# Fitting an antibody to a response regulatory domain

How does an antibody cover nonpolar side chains while satisfying the charges beside them? This site poses that problem, mixing methionines and aromatic rings with acids and arginines. The target is a response regulatory domain-containing protein from unclassified Acidobacteriota. All structures and binding outcomes here are computed, not measured.

Target sequence: MLVVGSAASFSPAFEELGRYGYRFEEVADTQAARTYLLRHPADAVLLCLPTARAEAQGAFAWLRDVKEELPVVVISGEADMQPYLAAMECGAFDYFTSLTPVAEMERVLANAVRWRRQKVA

Starting antibody Fv: VH: EVQLVESGGGLVQPGGSLRLSCAASGFTLSSYGMHWVRQAPGKGLEWVASILPGVDYTSYADSVKGRFTISADTSKNTAYLQMNSLRAEDTAVYYCARDTNEVTRSSFLGHIEGFGYWGQGTLVTVSS VL: DIQMTQSPSSLSASVGDRVTITCRASQSVFYRLAWYQQKPGKAPKLLIYSAFDLQSGVPSRFSGSRSGTDFTLTISSLQPEDFATYYCQQLYLGPYTFGQGTKVEIK

The predicted pose of the binder on its target:
């Protein structure tokens, strides 16, 4: 999993998700994410939303660019509905917050990995 | 046991109004997404409206926007569909439905995965 | 709005047959697709959620699969109680649209 942006509020959850076998590689911003993805495979992207709505526009623009190739799960330290709706309209695969139970986070990540692999029946 | 019971259907003239109720039991209404789905006689299912009470979110089908209002009263554990300016094409059985999974502030987003529980339906007939 | 197109509109099959029903989304909905069964005079019943996952209490002869924006419900061995109309529904982005339905009749 490639984590884009500051995800400090998710550190306990990422530690627990490590027990399910998930690994998280963090980069500071979407520019670093573009560079990372040129050279490294990822199963999915966890995109951390900035708290300021104006700053979120750059993250959403990047989401529109990458969504065709990789599932992007948008994550937020805040449980606000408007950033969720904006993310989904931009093509996010799914969304969760730091308050989401870890079992639900794992289900979202498992679905993203399954979608990325595009298992054909 | 989860139960949903619709009421308030009946015969109404075009341009009239009705309010449908969905009385919920076996769960706390504010913890789940609630939905209205209608089915015209001999036709398929049509999603009408959704409410996520925990996050103050509502959405509507284009065919009903501006005429229908979905709401919830958590103290009565009841969801509502206010239907105004009714038309003949609104004639249908109206079902209320609940999400399978809990939708709360802590886990609400992106977890509408299916409508796991349905009421029996209430018939609305719009005719002169 | 995301359009959901089901095929066929109806089919006839014998008990024991493998039955497939297809639902195509007009754009990507990822895995956010559900399948429902509805018998005459009854409310719909959820069969499959998240494209693949069997709802509790649903027989294992039902399964879901995906290829791109095409989703398939399969009944591996049709039973007499499987007479019904089947609907898909996308749950990715509101409006949460249904397909138009597929009626399954037993010969």
């Amino acid at each position: 999993m490639l984590v884009v942006g500051s995800a400090a509020s998710f550190s306990p959850a990422f530690e627990e998700l490590g027990r399910y076998g998930y690994r998280f590689e963090e980069v500071a911003d979407t520019q670093a994410a573009r560079t990372y993805l040129l050279r490294h495979p990822a199963d999915a992207v966890l995109l951390c939303l900035p708290t300021a709505r104006a700053e979120a526009q750059g993250a959403f623009a990047w989401l529109r660019d990458v969504k065709e190739e990789l599932p992007v799960v948008v994550i937020s330290g805040e449980a606000d509905m408007q950033p969720y709706l904006a993310a989904m309209e931009c093509g996010a695969f799914d969304y969760f917050t730091s308050l989401t139970p870890v079992a639900e986070m794992e289900r979202v990540l498992a679905n993203a990995v399954r979608w990325r692999r595009q298992k054909v029946a | 046991e989860v139960q949903l019971v619709e009421s308030g259907g009946g015969l109404v003239q075009p341009g009239g109004s009705l309010r449908l109720s969905c009385a919920a039991s076996g769960f706390t209404l504010s913890s789940y997404g609630m939905h209205w789905v209608r089915q015209a006689p001999g036709k398929g299912l049509e999603w009408v409206a959704s409410i996520l009470p925990g996050v103050d979110y509502t959405s509507y089908a284009d065919s009903v926007k501006g005429r229908f209002t979905i709401s919830a009263d958590t103290s009565k554990n009841t969801a509502y569909l206010q239907m105004n300016s009714l038309r003949a094409e609104d004639t249908a059985v109206y079902y209320c439905a609940r999400d399978t999974n809990e939708v709360t502030r802590s886990s609400f987003l992106g977890h509408i995965e299916g409508f796991g529980y349905w009421g029996q339906g209430t018939l609305v007939t719009v005719s002169s | 709005d995301i359009q959901m197109t089901q095929s066929p509109s109806s089919l006839s099959a014998s008990v024991g047959d493998r039955v497939t029903i297809t639902c195509r989304a007009s754009q990507s909905v990822f895995y956010r697709l559900a399948w429902y069964q509805q018998k005459p005079g009854k409310a719909p019943k959820l069969l499959i959620y998240s494209a693949f996952d069997l709802q509790s209490g649903v027989p294992s002869r039902f399964s879901g699969s995906r290829s791109g924006t095409d989703f398939t419900l399969t009944i591996s061995s049709l039973q007499p109680e499987d007479f019904a109309t089947y609907y898909c529904q996308q749950l990715y982005l509101g409006p949460y649209t249904f397909g138009q339905g597929t009626k399954v009749e037993i010969k």

Numbering runs sequentially along each chain. Antibody residues are marked heavy or light; unmarked residues belong to the target. Each variant is built on and compared with the reference, the best design so far.

## Heavy H111N

Heavy His111, in CDR-H3, only grazes Glu104, Arg107 and Val108. With asparagine there, the variant ranks higher and becomes the reference. The amide hydrogen-bonds to Arg107, while heavy Arg105 reaches Ala79 and heavy Phe108 reaches Tyr95. A defined polar contact probably helps seat the loop.

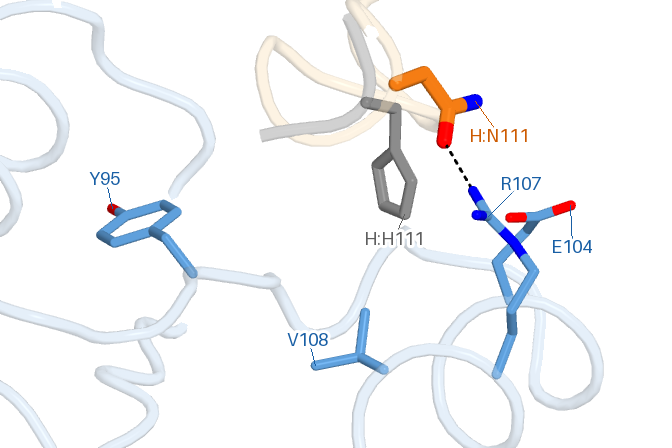
Heavy H111N near Glu104 and Arg107, with the old side chain gray, the new one orange and target residues blue. Only one of the repeated predictions is pictured each time, with dashes for its possible hydrogen bonds; the text goes by what most predictions agree on, which may be fewer bonds.

## Light Y31R

Light Tyr31, in CDR-L1, rests on Phe93 and Asn111 and hydrogen-bonds to Asp94 and Asn111. Arginine is predicted to be deleterious. It keeps a bond to Asn111 and reaches Trp115, but leaves Phe93 and Asp94 and approaches Arg114. Lost ring packing and charge repulsion may both contribute.

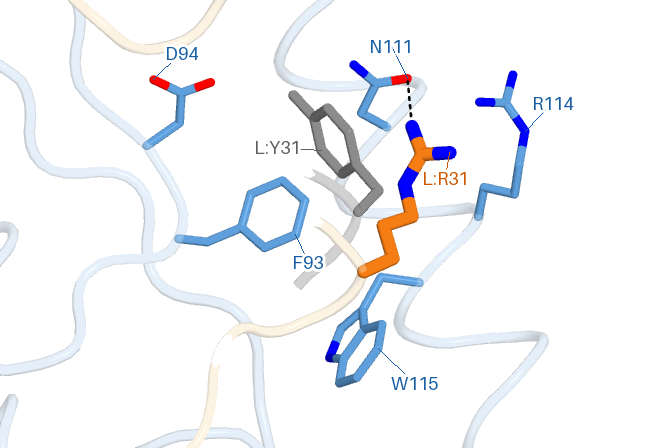
Light Y31R with Phe93, Asp94, Asn111 and Arg114.

## Light Y31V and Y92L

Light Tyr31 is replaced along with light Tyr92, which in CDR-L3 packs against Met88 and hydrogen-bonds to the backbone of Met88 and Ala92. The pair ranks lower. Valine contacts Asn111 and Trp115 but misses Phe93, and leucine only brushes Met88. Both tyrosines' hydrogen bonds disappear, so either replacement could be responsible.

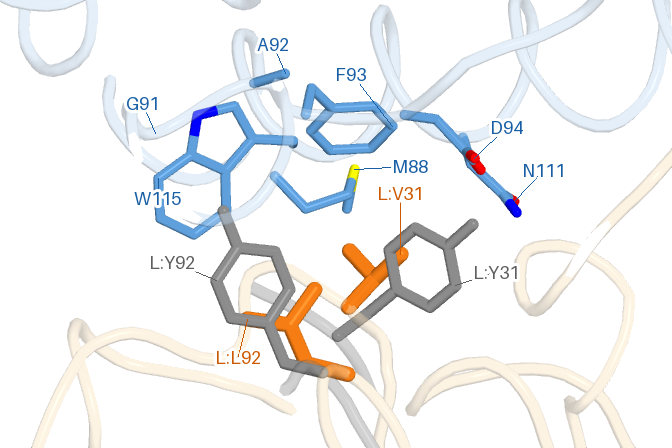
Light Y31V and Y92L with Met88, Phe93 and Asn111.

## Heavy S106E and light G94P

Heavy Ser106 lies against Leu99, and light Gly94 has no lasting target contact. Together, the replacements are predicted to be helpful, and both are carried forward. Glutamate merely skims Leu99, Thr100 and Pro101, whereas proline packs on Leu85. Proline's nonpolar surface and stiffer backbone offer a plausible explanation, though neither replacement is tested alone.

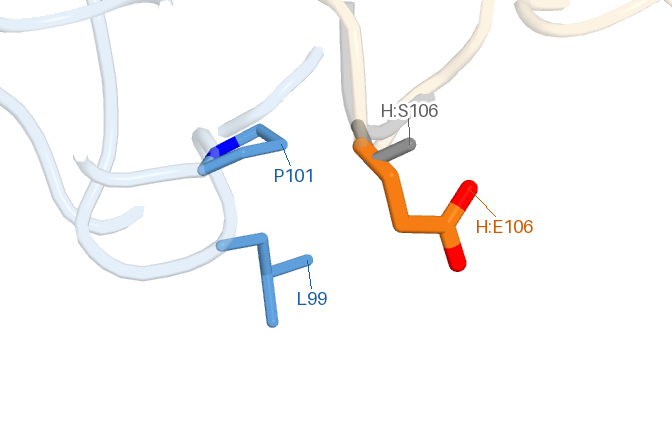
Heavy S106E beside Leu99 and Pro101.

## Heavy F108P and N111R, light L91G

Heavy Phe108 covers Ala79, Tyr84 and Tyr95, heavy Asn111 bonds to Arg107, and light Leu91 makes no steady contact. This combination is predicted to be neutral, so the reference stays. Proline meets Glu104, and glycine contacts nothing steadily. Arginine forms a salt bridge with Asp94, although close to the like-charged Arg107. Gains and losses may cancel.

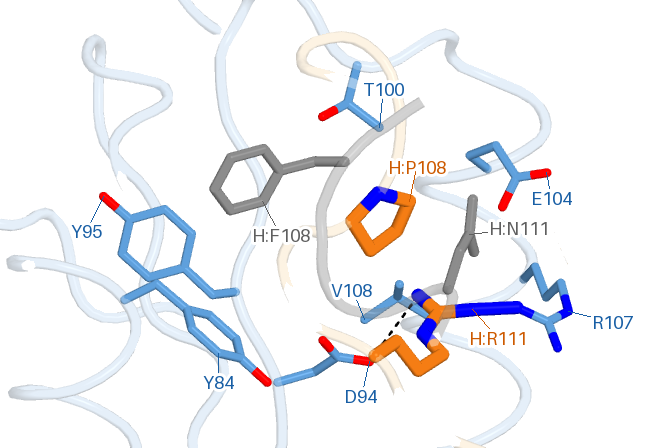
Heavy F108P and N111R with Asp94, Glu104 and Arg107.

## Heavy L109F and I112Y

Heavy Leu109 packs on Met81 and Tyr84, while heavy Ile112 has no stable partner. The ranking hardly moves. Phenylalanine makes only glancing contacts, and tyrosine bonds to Arg107 as heavy Asn111 lets go, apparently exchanging one bond for another.

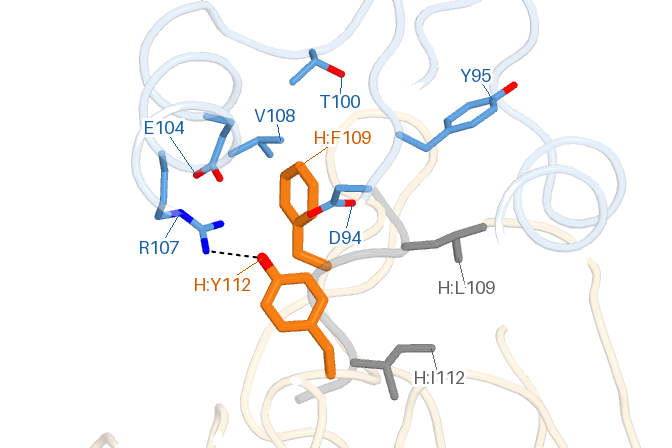
Heavy L109F and I112Y near Tyr95 and Arg107, with the old binder overlaid on the new pose.

## Heavy L109F

Now heavy Leu109, on Met81 and Tyr84, is replaced alone. The change is predicted to be harmless, without improving on the reference. The ring spreads across Ala79, Tyr84, Tyr95 and Thr97, but leaves Met81, and heavy Arg105 stops packing on Ala79. The patch seems to accept either hydrophobic side chain.

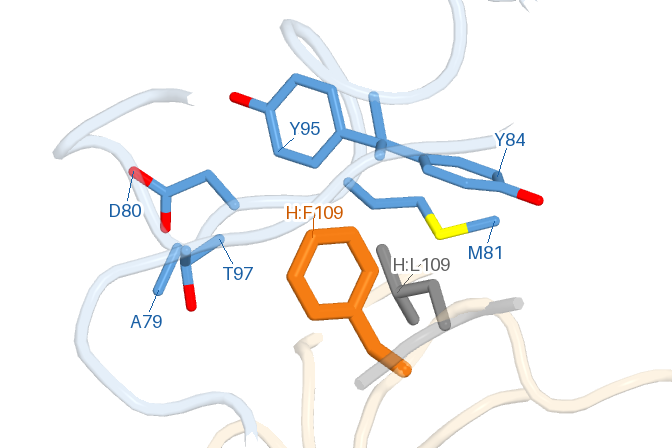
Heavy L109F with Ala79, Tyr84, Tyr95 and Thr97.

## Heavy E106T, light F30Y and Y92H

Heavy Glu106 skims the Leu99 loop, light Phe30 covers Gly91, Ala92, Phe93 and Trp115, and light Tyr92 holds Met88 and nearby backbone. The variant ranks level with the reference. Threonine remains peripheral. The new tyrosine adds Glu68 packing and a bond to the Gly91 backbone, perhaps offsetting the bonds lost by histidine, which still packs on Met88.

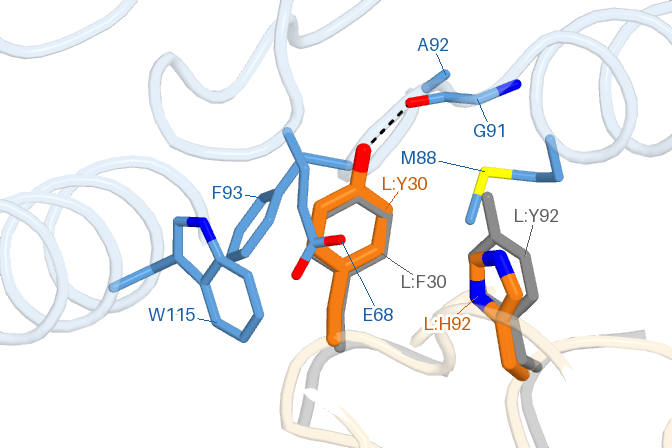
Light F30Y and Y92H with Glu68, Met88 and Gly91.

## Heavy F108Y and light Y92F

Heavy Phe108, on Ala79, Tyr84 and Tyr95, gains a hydroxyl, while light Tyr92, bonded to the Met88 and Ala92 backbone, loses one. The predicted effect is neutral. Heavy Tyr108 shifts toward Glu104, Arg107 and Val108 and bonds to Asp94. Light Phe92 keeps its Met88 packing, suggesting that the hydroxyl there is dispensable, at least in this combination.

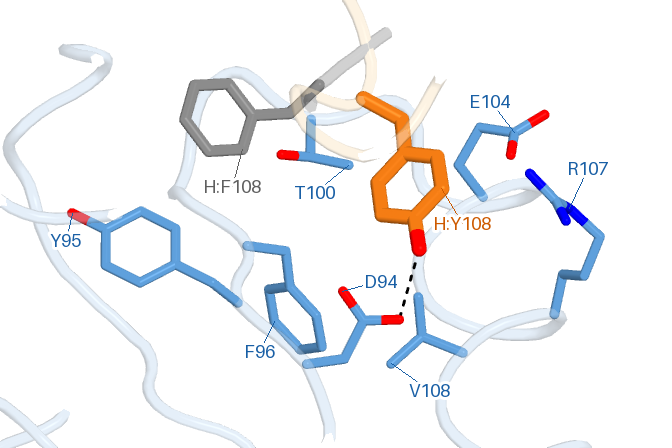
Heavy F108Y with Asp94, Glu104, Arg107 and Val108.

## Light F30I and F52L

Light Phe30 spans Gly91 through Phe93 and Trp115, while light Phe52, in CDR-L2, just reaches Arg114. Replacing both is predicted to be harmful. Isoleucine keeps Phe93 and Trp115 but loses Gly91 and Ala92, and leucine only grazes Gln118. Reduced coverage may explain this, but the two effects cannot be separated.

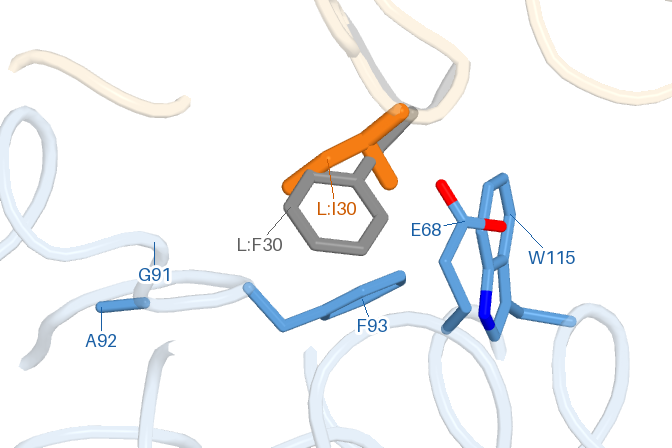
Light F30I with Gly91, Ala92, Phe93 and Trp115.

## Heavy Y57F and L109F

Heavy Tyr57, in CDR-H2, sits on Met81 and Leu85, and heavy Leu109 on Met81 and Tyr84. This variant ranks much like the reference. Both phenylalanines preserve those contacts, with heavy Phe109 adding Ala79. Position 57 of the heavy chain seems to work through its ring.

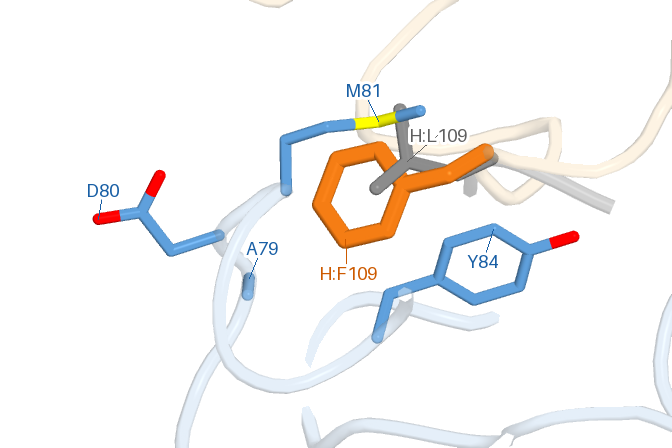
Heavy L109F with Ala79, Met81 and Tyr84.

## Heavy F108P

Heavy Phe108, covering Ala79, Tyr84 and Tyr95, becomes proline on its own. The variant ranks far lower. Proline touches Met81 and Tyr84, while heavy Arg105 loses Ala79 and light Pro94 loses Leu85. Its constrained backbone may disturb the wider fit. The earlier neutral combination contained this same proline, so the accompanying replacements presumably compensated.

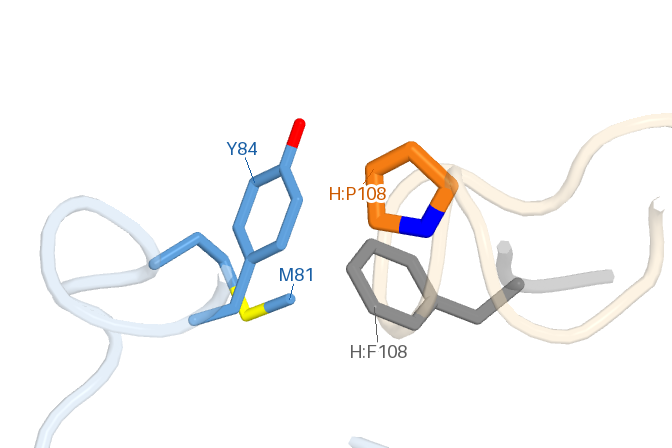
Heavy F108P with Met81 and Tyr84, with the old binder overlaid on the new pose.

## Heavy E102P, L109F and N111R

Heavy Glu102 has no steady contact, heavy Leu109 rests on Met81 and Tyr84, and heavy Asn111 bonds to Arg107. The combination is predicted to be beneficial and becomes the reference.

Phenylalanine covers Ala79, Asp80, Tyr84, Tyr95 and Thr97. Arginine pairs with Asp94 despite nearby Arg107, and light Arg32 gains bonds to Tyr84 and the Phe93 backbone. Proline stays off the target but may shape the loop. Heavy L109F alone was neutral, so the gain appears to need at least one of its companions.

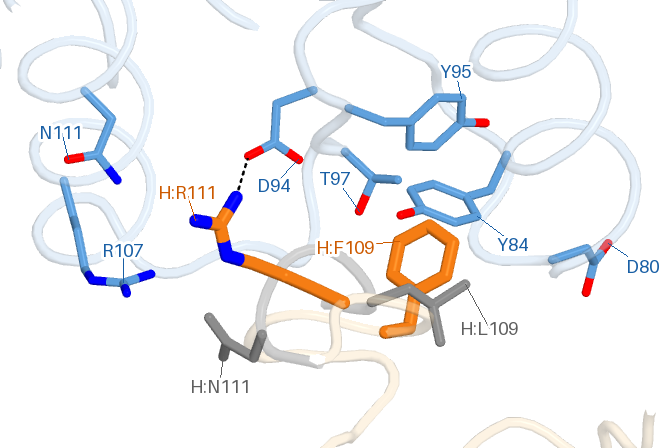
Heavy L109F and N111R with Tyr84, Asp94, Tyr95 and Arg107.

## Light Y31H and Y92P

Light Tyr31 packs on Phe93 and Asn111, and light Tyr92 holds Met88 and nearby backbone. These replacements are predicted to be deleterious. Histidine retains only Phe93, proline scarcely reaches Tyr84 and Met88, and light Arg32 loses its Asp94 salt bridge. The disruption seems to spread beyond the replaced residues.

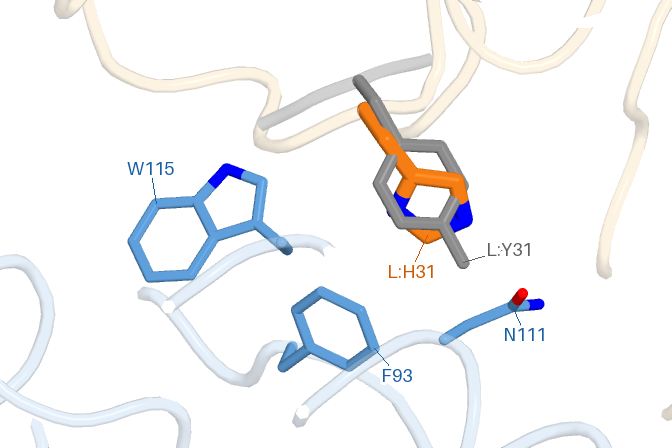
Light Y31H with Phe93, Asn111 and Trp115.

## Heavy F108L, light F30S and R32K

Heavy Phe108 now lies on Glu104 and Arg107, light Phe30 covers the patch around Phe93, and light Arg32 binds Tyr84, Phe93 and Asp94. The ranking is essentially unchanged. Leucine finds Phe96 and Val108, serine bonds to the Phe93 backbone, and lysine keeps the Asp94 salt bridge. These contacts may compensate for the lost rings.

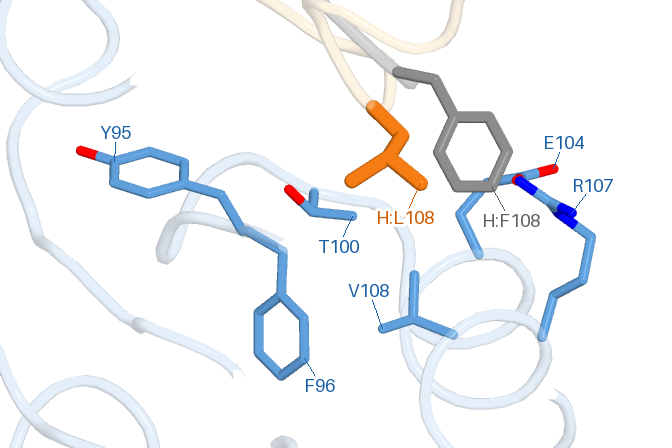
Heavy F108L with Phe96, Glu104, Arg107 and Val108.

## The resulting design

The best design carries heavy E102P, S106E, L109F and H111R, plus light G94P. It ranks far higher than the start, and its interface is predicted with confidence.

Final sequence: VH: EVQLVESGGGLVQPGGSLRLSCAASGFTLSSYGMHWVRQAPGKGLEWVASILPGVDYTSYADSVKGRFTISADTSKNTAYLQMNSLRAEDTAVYYCARDTNPVTRESFFGRIEGFGYWGQGTLVTVSS VL: DIQMTQSPSSLSASVGDRVTITCRASQSVFYRLAWYQQKPGKAPKLLIYSAFDLQSGVPSRFSGSRSGTDFTLTISSLQPEDFATYYCQQLYLPPYTFGQGTKVEIK

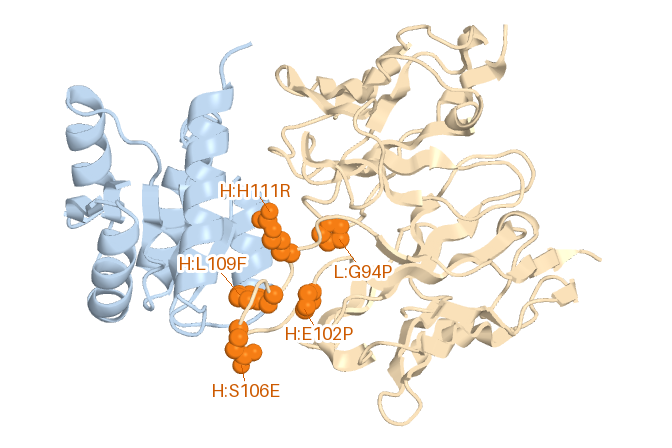
The final complex, with the target pale blue, the binder pale orange and side chains that differ from the start as orange spheres.

## What this target wants

The predictions favor hydrophobic cover on Met81, Tyr84, Leu85 and Tyr95, supplied by a ring at heavy 57, leucine or phenylalanine at heavy 109, and proline at light 94. They favor tyrosine at light 31 against Phe93 and Asn111, and an aromatic ring at light 92 against Met88. Light 30 covers Phe93 and Trp115 with a ring, though serine is tolerated in one combination.

In the favored model, Asp94 takes positive partners at light 32 and heavy 111, Asp80 pairs with heavy Arg105, and Arg107 and Arg114 pair with heavy Glu113 and light Asp53, respectively.

The predictions discourage arginine at light 31, near Arg114, and an unaccompanied proline at heavy 108. They also disfavor shrinking light 31 and 92 together, or making light 30 and 52 both aliphatic.